Researcher: How does a binder cover an oily patch of protein surface while accommodating the charged side chains around it? That is the problem posed by this site on an ABC transporter ATP-binding protein from Desulfurellales.

The target sequence, possibly one domain of the protein, is: MILSASNIKKSFKSGKSETLVLNNINFNVEEGQMVAIMGVSGSGKSTLLHILGLLDEPDSGDVYFSGEKINFTDKKNLALLRNANIGFVFQFYSLINELSVLENVLLPTMINGIIKIDYAKELLLRVGINQEFFNKRSYNLSGGEKQRVAIARALINNPKVIITDEPTSNIDENNAKLLMSLLRDLQQSFNTTVVISTHSNKIARFCDTTYFLSEGVLTNEDNS

The starting binder, a nanobody, is: QVQLVESGGGLVQAGGSLRLSCAASGNFDELIIMGWYRQTPGSQRELVATIVLDSLFSAGNTNYVDSVKGRFTISGDNAKNTVYLQMSSLKPEDTAVYYCNLELVPLDGVLRTNYWGQGTQVTVSS

Backbone model:
Amino acid sequence: MILSASNIKKSFKSGKSETLVLNNINFNVEEGQMVAIMGVSGSGKSTLLHILGLLDEPDSGDVYFSGEKINFTDKKNLALLRNANIGFVFQFYSLINELSVLENVLLPTMINGIIKIDYAKELLLRVGINQEFFNKRSYNLSGGEKQRVAIARALINNPKVIITDEPTSNIDENNAKLLMSLLRDLQQSFNTTVVISTHSNKIARFCDTTYFLSEGVLTNEDNS
Amino acid sequence: QVQLVESGGGLVQAGGSLRLSCAASGNFDELIIMGWYRQTPGSQRELVATIVLDSLFSAGNTNYVDSVKGRFTISGDNAKNTVYLQMSSLKPEDTAVYYCNLELVPLDGVLRTNYWGQGTQVTVSS
Repeated sequence: MILSASNIKKSFKSGKSETLVLNNINFNVEEGQMVAIMGVSGSGKSTLLHILGLLDEPDSGDVYFSGEKINFTDKKNLALLRNANIGFVFQFYSLINELSVLENVLLPTMINGIIKIDYAKELLLRVGINQEFFNKRSYNLSGGEKQRVAIARALINNPKVIITDEPTSNIDENNAKLLMSLLRDLQQSFNTTVVISTHSNKIARFCDTTYFLSEGVLTNEDNS
Repeated sequence: QVQLVESGGGLVQAGGSLRLSCAASGNFDELIIMGWYRQTPGSQRELVATIVLDSLFSAGNTNYVDSVKGRFTISGDNAKNTVYLQMSSLKPEDTAVYYCNLELVPLDGVLRTNYWGQGTQVTVSS
């Protein structure tokens, strides 16, 4: 398994009350697979993806990456692991409005100082962004174009895993299908593992396996 | 530890000018974006202007909300981690508490950190 999680629990406090968002989650994905996590808004999908992406630590349980247990207290090593191994695509893009398209894609390369300008341009062309857009601010792009830029950014360091949180929810249905087809093609070309959160059965059908998250519980059952 | 020191607010007549400043203490290896947001009672805090202070590619790039374009100018001093907002042709609707913001974008790509000043009152009288 390239990425796995055992007995994950996560709660958040709201005032004096505590809400259990993830209740004993077990999750596995093999290298080169594309997996969907289905659930409604508020089911804990983003919380789970943040833990799997090493962005947030669980209250209890363990995360394994390439068979090795993650130490969430070693923040420097964790940041290096994320930068080298995990790409992210978010529902609201997380592009920096003050940077150009090209600069947004290059941002993850800055941690080690090895700037991959030609490769960034290649990735942008691969995701369907014409070179006339490279020096435009990301602010000026459509939602679909922003997600294509975010995918290129996610790929720049040749990650083993891409984590995507509702990648098509702000995109019309036709462009959502095109984006998912692109993501599947890229996943196969780079032999990358992809974990997708979605509330759409249509989006989940692009994936090899589907998990269901409801009220903090993850199951692989949905067949009757 | 990051601290933001704001100055320059006050009372001014419509059509007048003010200059706000904000200095950030600390050493930064991250992408640094500084700027100003404003808030009136009962409203959400809104962007006014931002500038990229320190970046390999984009130092000096600015962003403005449409309502202030042509009237407000943001500038920065990278050596002092300081940002300035020159406000001209002030209108009563510019009356608000103005907050300095520092955004650090870590080069691991994802976890952004925002720091806020205490705010300074700008009041534009007719």

Modeller: Every structure and binding outcome discussed here is computed, not measured. Numbering runs sequentially along each chain, without an antibody scheme. Initially, the binder's CDR3 loop lies against hydrophobic target residues, including Leu55, Phe90, Ile96 and Ile111, and pairs with Arg82. CDR1 and CDR2 meet the target's Glu98, and CDR2 also reaches its Glu103 and Met110.

Researcher: What does Glu103→Arg do in the binder's CDR3?

Modeller: Predicted binding is about the same. The glutamate has no stable target partner, whereas arginine forms a salt bridge with target Glu98. The cost of stripping water from both charges may offset their attraction. The starting design remains the incumbent, the best so far and the basis for the next round.

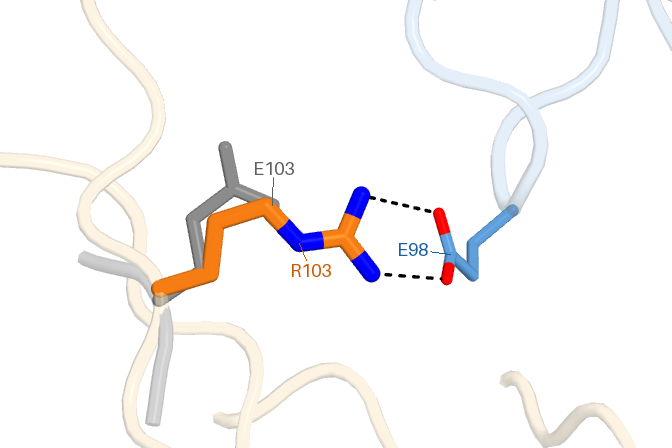
Binder Glu103→Arg beside target Glu98, with the old side chain gray, the new one orange and target residues blue. Here and below, any dashes link polar atoms that lie close in one sampled model; only those that persist from model to model count as bonds in the text.

Researcher: And Leu107→Tyr, further along that loop?

Modeller: Predicted affinity rises. Leucine rests against the target's Met110 and Ile111, and tyrosine keeps both while reaching the target's own Leu107. The broad aromatic ring probably covers this hydrophobic, helical surface more fully. Tyr107 joins the incumbent.

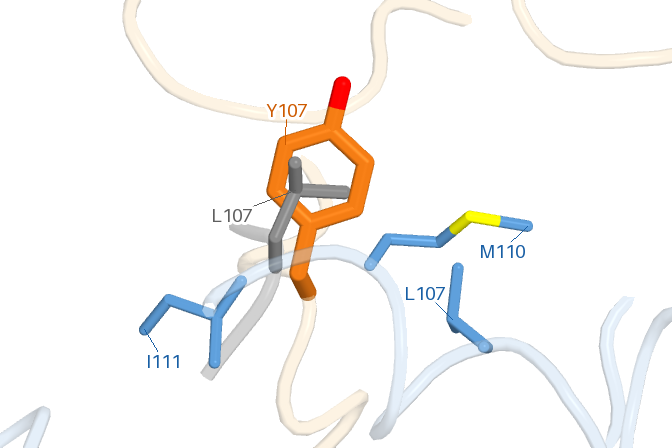
Binder Leu107→Tyr with target Leu107, Met110 and Ile111.

Researcher: How does Gly109→Thr in CDR3 fare?

Modeller: It is expected to help, and it is kept. Glycine only grazes target Ser94 and Leu107, while threonine sits against target Leu55 and Arg82. Elsewhere, binder Leu31, Phe57 and Asp108 pick up target Ile96, Ile115 and Asn83 respectively, and binder Val110 leaves target Leu55 and Phe88. The benefit could come from added packing, a less flexible loop, or both.

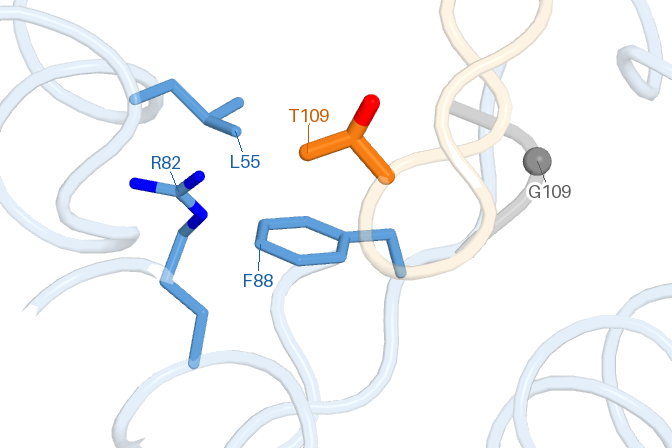
Binder Gly109→Thr with target Leu55, Arg82 and Phe88, the old binder superimposed on the new pose.

Researcher: What about Asp108→Thr together with Thr109→Asn, both in CDR3?

Modeller: The predicted effect is neutral, so neither is adopted. Binder position 108 loses its salt bridge to target Arg82 and its contact with Ile111, retaining Asn83. At 109, asparagine gives up the packing against target Leu55 and Arg82 and merely brushes Phe90. The contacts do not explain why these losses are tolerated.

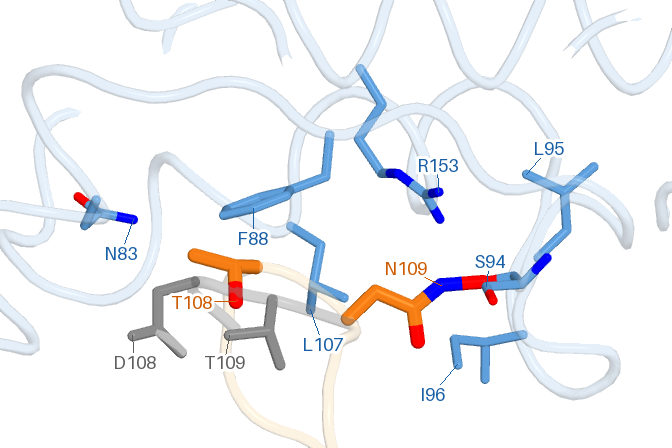
Binder Asp108→Thr and Thr109→Asn amid target residues including Asn83, Phe88 and Ser94.

Researcher: What follows from Val110→Gly in the same loop?

Modeller: Predicted binding is weaker. Valine lies against target Phe90, Leu107 and Arg153, but glycine makes only glancing contact with Ser94, Ile96 and Arg153. Binder Thr109 gains target Phe88 and Phe90, apparently without making up the loss. Removing the side chain probably leaves space unfilled and loosens the loop, so valine stays.

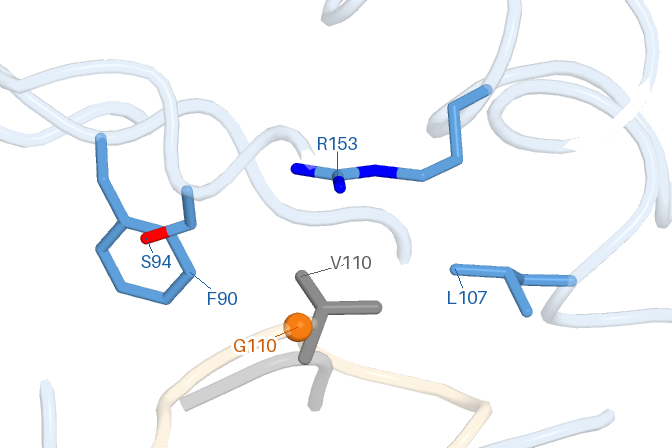
Binder Val110→Gly with target Phe90, Ser94, Leu107 and Arg153.

Researcher: Turning to CDR2, what does Phe57→Val do?

Modeller: Predicted affinity holds roughly level. The ring spans target Glu103, Leu106, Met110 and Ile115, whereas valine reaches only Met110. This suggests that the ring's wider reach contributes little overall. The incumbent keeps phenylalanine.

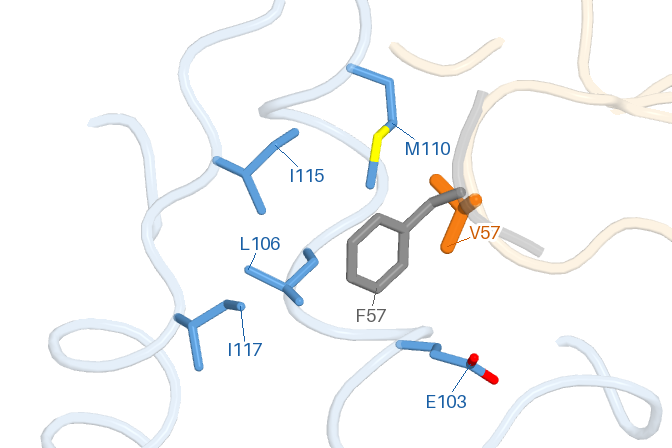
Binder Phe57→Val with target Glu103, Leu106, Met110, Ile115 and Ile117.

Researcher: And Phe57→Leu combined with Leu111→Met in CDR3?

Modeller: The pair is predicted to bind about as well as the incumbent. Leucine preserves the ring's contacts except target Ile115, and methionine adds target Leu55 to the existing contact with Phe90. Both substitutions conserve hydrophobic character, which may be why they are tolerated, although opposing effects could also cancel. Neither is carried forward.

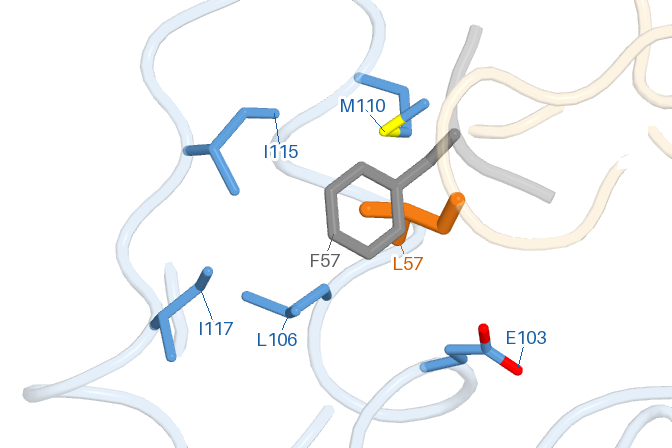
Binder Phe57→Leu with target Glu103, Leu106, Met110, Ile115 and Ile117.

Researcher: What happens with Leu111→Val alone?

Modeller: The predicted effect is negative, and leucine stays. Both side chains touch target Phe90, so the local contacts offer no clear explanation. Over in CDR2, binder Phe57 loses target Met110 and Ile115, while the backbone at 56 and 57 gains hydrogen bonds to target Glu103. Valine is shorter than leucine or methionine and branches next to the backbone, so it may alter how the binder sits.

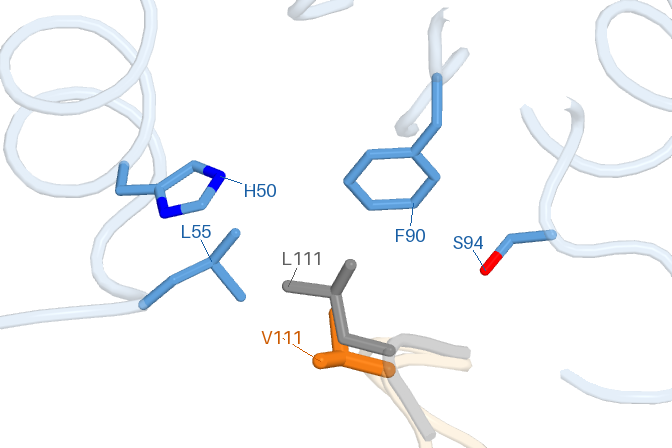
Binder Leu111→Val with target His50, Leu55, Phe90 and Ser94.

Researcher: How about Ile33→Glu in CDR1?

Modeller: Predicted affinity falls sharply. Isoleucine rests against target Glu98, and glutamate keeps that contact but brings negative charges together. Repulsion, especially where water has limited access, is the likely cause. Binder Leu31 also loses target Ile96, and binder Phe57 loses target Met110 and Ile115. The substitution is dropped.

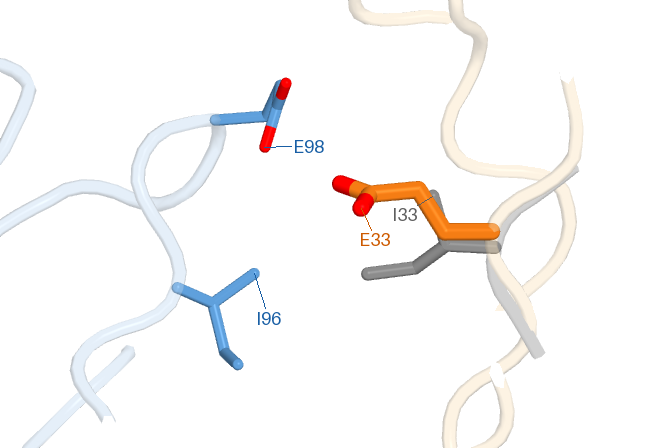
Binder Ile33→Glu with target Ile96 and Glu98.

Researcher: And Leu31→Phe, also in CDR1?

Modeller: There is little change in predicted binding. Leucine touches target Ile96, and phenylalanine extends to Leu99 and Leu107 as well. Among other shifts, however, binder Val110 loses target Leu107, so packing may be redistributed more than improved. The incumbent retains Leu31.

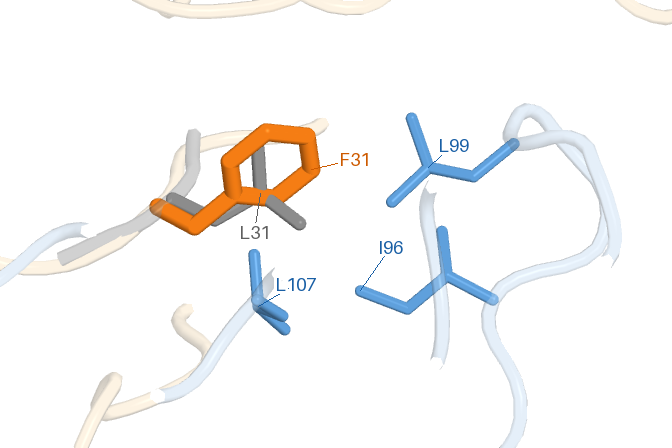
Binder Leu31→Phe with target Ile96, Leu99 and Leu107.

Researcher: What does the round with Leu56→Arg in CDR2 show?

Modeller: This design is predicted to bind better and becomes the incumbent. Arginine preserves leucine's packing against target Met110 and adds a hydrogen bond to that residue's backbone. A hydrocarbon stem with a polar tip plausibly suits both jobs. Meanwhile, binder Phe57 trades target Leu106 and Ile115 for Leu99 and Leu107, and binder Asn61 loses its hydrogen bond to the backbone of target Glu98, so the effect may not be purely local.

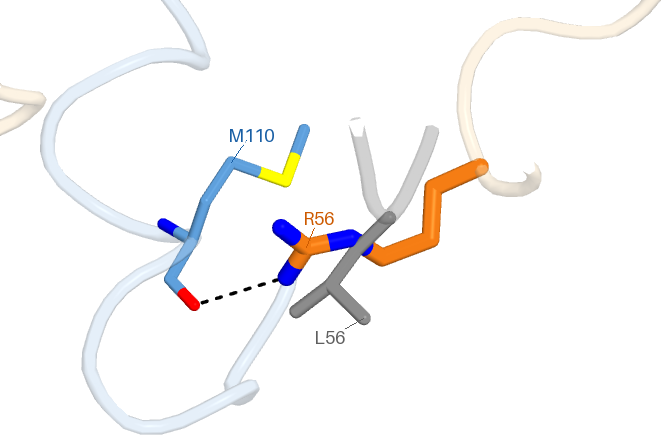
Binder Leu56→Arg with target Met110.

Researcher: Back in CDR3, what about Asp108→Glu?

Modeller: It is expected neither to help nor to hurt. Either acid forms a salt bridge with target Arg82 and touches Asn83 and Ile111. The longer glutamate also lies against target Ala79 and Arg82, while binder Thr109 shifts from target Arg82 to Phe88. Extra length seems to offer no net advantage, and aspartate stays.

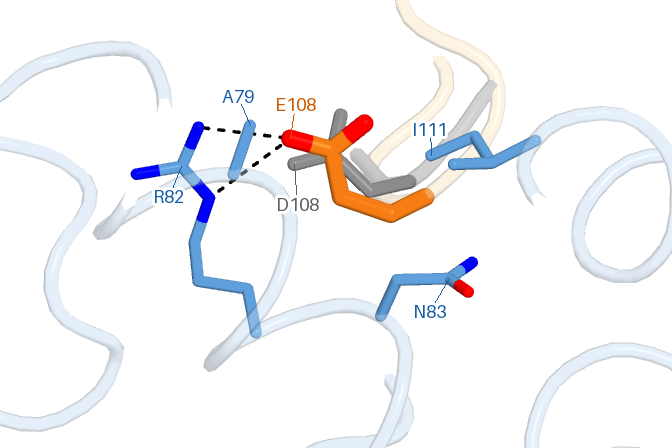
Binder Asp108→Glu with target Ala79, Arg82, Asn83 and Ile111.

Researcher: How does Ile33→His in CDR1 compare with the incumbent?

Modeller: It is predicted to bind worse. Histidine touches target Glu98 as isoleucine does and even adds a hydrogen bond to it. However, binder Thr50 loses its packing against that glutamate, and binder Asn61 loses a hydrogen bond to target Glu103. The polar ring may cost more to bury and accommodate than its new bond repays. Isoleucine remains.

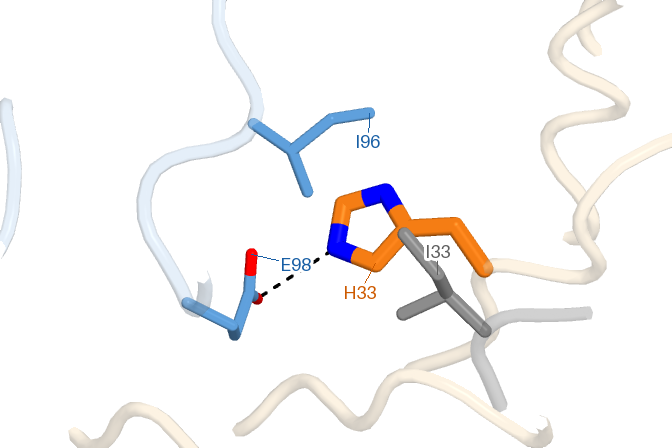
Binder Ile33→His with target Ile96 and Glu98.

Researcher: What is the effect of Tyr107→Arg in CDR3?

Modeller: That substitution is expected to hurt, so tyrosine stays. Arginine still meets target Met110 and Ile111 but misses target Leu107, which binder Leu31 now touches. The original leucine lacks that same contact, supporting the inference that an aromatic ring fits this patch best among the three. Placing a charge against oily surface may add a penalty.

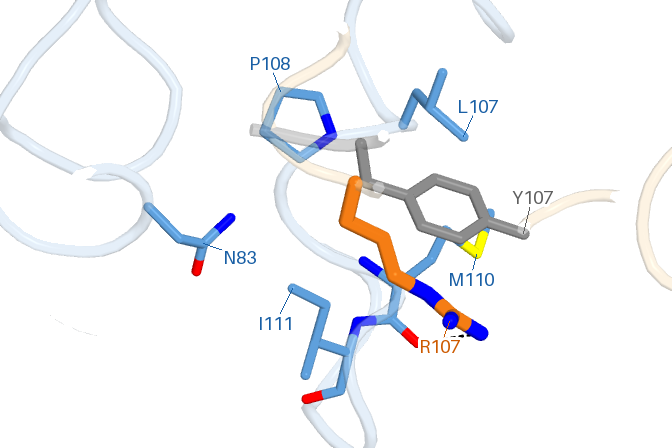
Binder Tyr107→Arg with target Asn83, Leu107, Pro108, Met110 and Ile111.

Researcher: And Val110→Met in that loop?

Modeller: Predicted affinity is essentially unchanged. Valine now contacts target Phe90, Ser94 and Arg153; methionine keeps Arg153 and exchanges the others for Leu107 and Pro108. Taken with the glycine result, this suggests that nonpolar bulk matters here more than exact shape. The incumbent keeps valine.

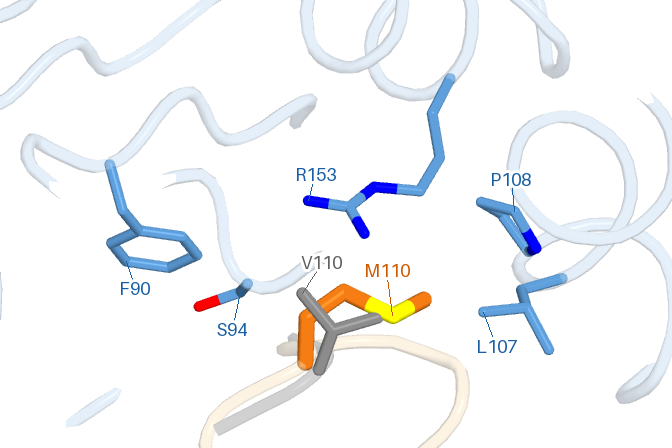
Binder Val110→Met with target Phe90, Ser94, Leu107, Pro108 and Arg153.

Researcher: What about Glu103→Arg together with Pro106→Ala, both in CDR3?

Modeller: Predicted binding is stronger, and both are kept. Arginine again forms the salt bridge to target Glu98 that glutamate cannot, while neither proline nor alanine has a lasting target contact. Binder Thr109 also moves from target Arg82 to Phe88. Removing proline might let the loop make better use of the salt bridge. Still, arginine alone is neutral in the starting design and alanine never appears alone, so neither can take the credit.

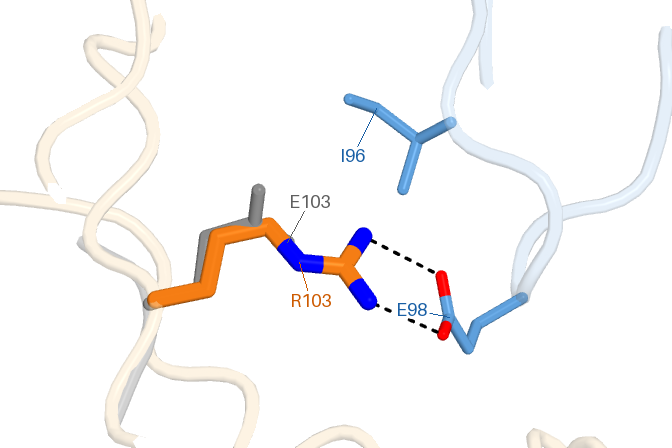
Binder Glu103→Arg with target Ile96 and Glu98.

Researcher: Which design comes out best overall?

Modeller: The one carrying Leu56→Arg, Glu103→Arg, Pro106→Ala, Leu107→Tyr and Gly109→Thr. It is predicted to bind far better than the start, and its interface is modelled with confidence.

Its sequence is: QVQLVESGGGLVQAGGSLRLSCAASGNFDELIIMGWYRQTPGSQRELVATIVLDSRFSAGNTNYVDSVKGRFTISGDNAKNTVYLQMSSLKPEDTAVYYCNLRLVAYDTVLRTNYWGQGTQVTVSS

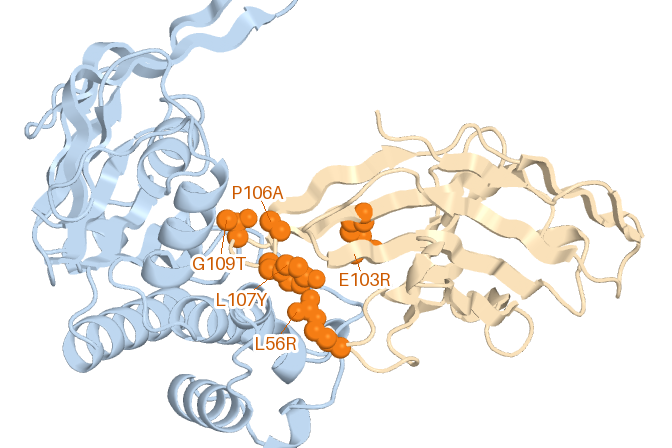
The whole final complex, with the target pale blue, the binder pale orange and side chains that differ from the start as orange spheres.

Researcher: So what does this target want from a binder?

Modeller: The predictions favor a CDR3 that covers the hydrophobic surface. That means tyrosine at binder position 107 against target Leu107, Met110 and Ile111, threonine over glycine at binder 109, a nonpolar side chain such as valine or methionine at 110, and leucine, or possibly methionine, at 111. In CDR2, they favor arginine at 56, which combines packing with a hydrogen bond to the target's backbone.

Beside target Glu98, they favor nonpolar isoleucine at binder 33, and arginine at 103 when accompanied by alanine at 106. Binder positions 31 and 57 tolerate other hydrophobic residues, and 108 accepts either acid. The predictions argue most strongly against a negative charge at binder 33, and also against histidine there, arginine at 107, glycine at 110 and valine at 111.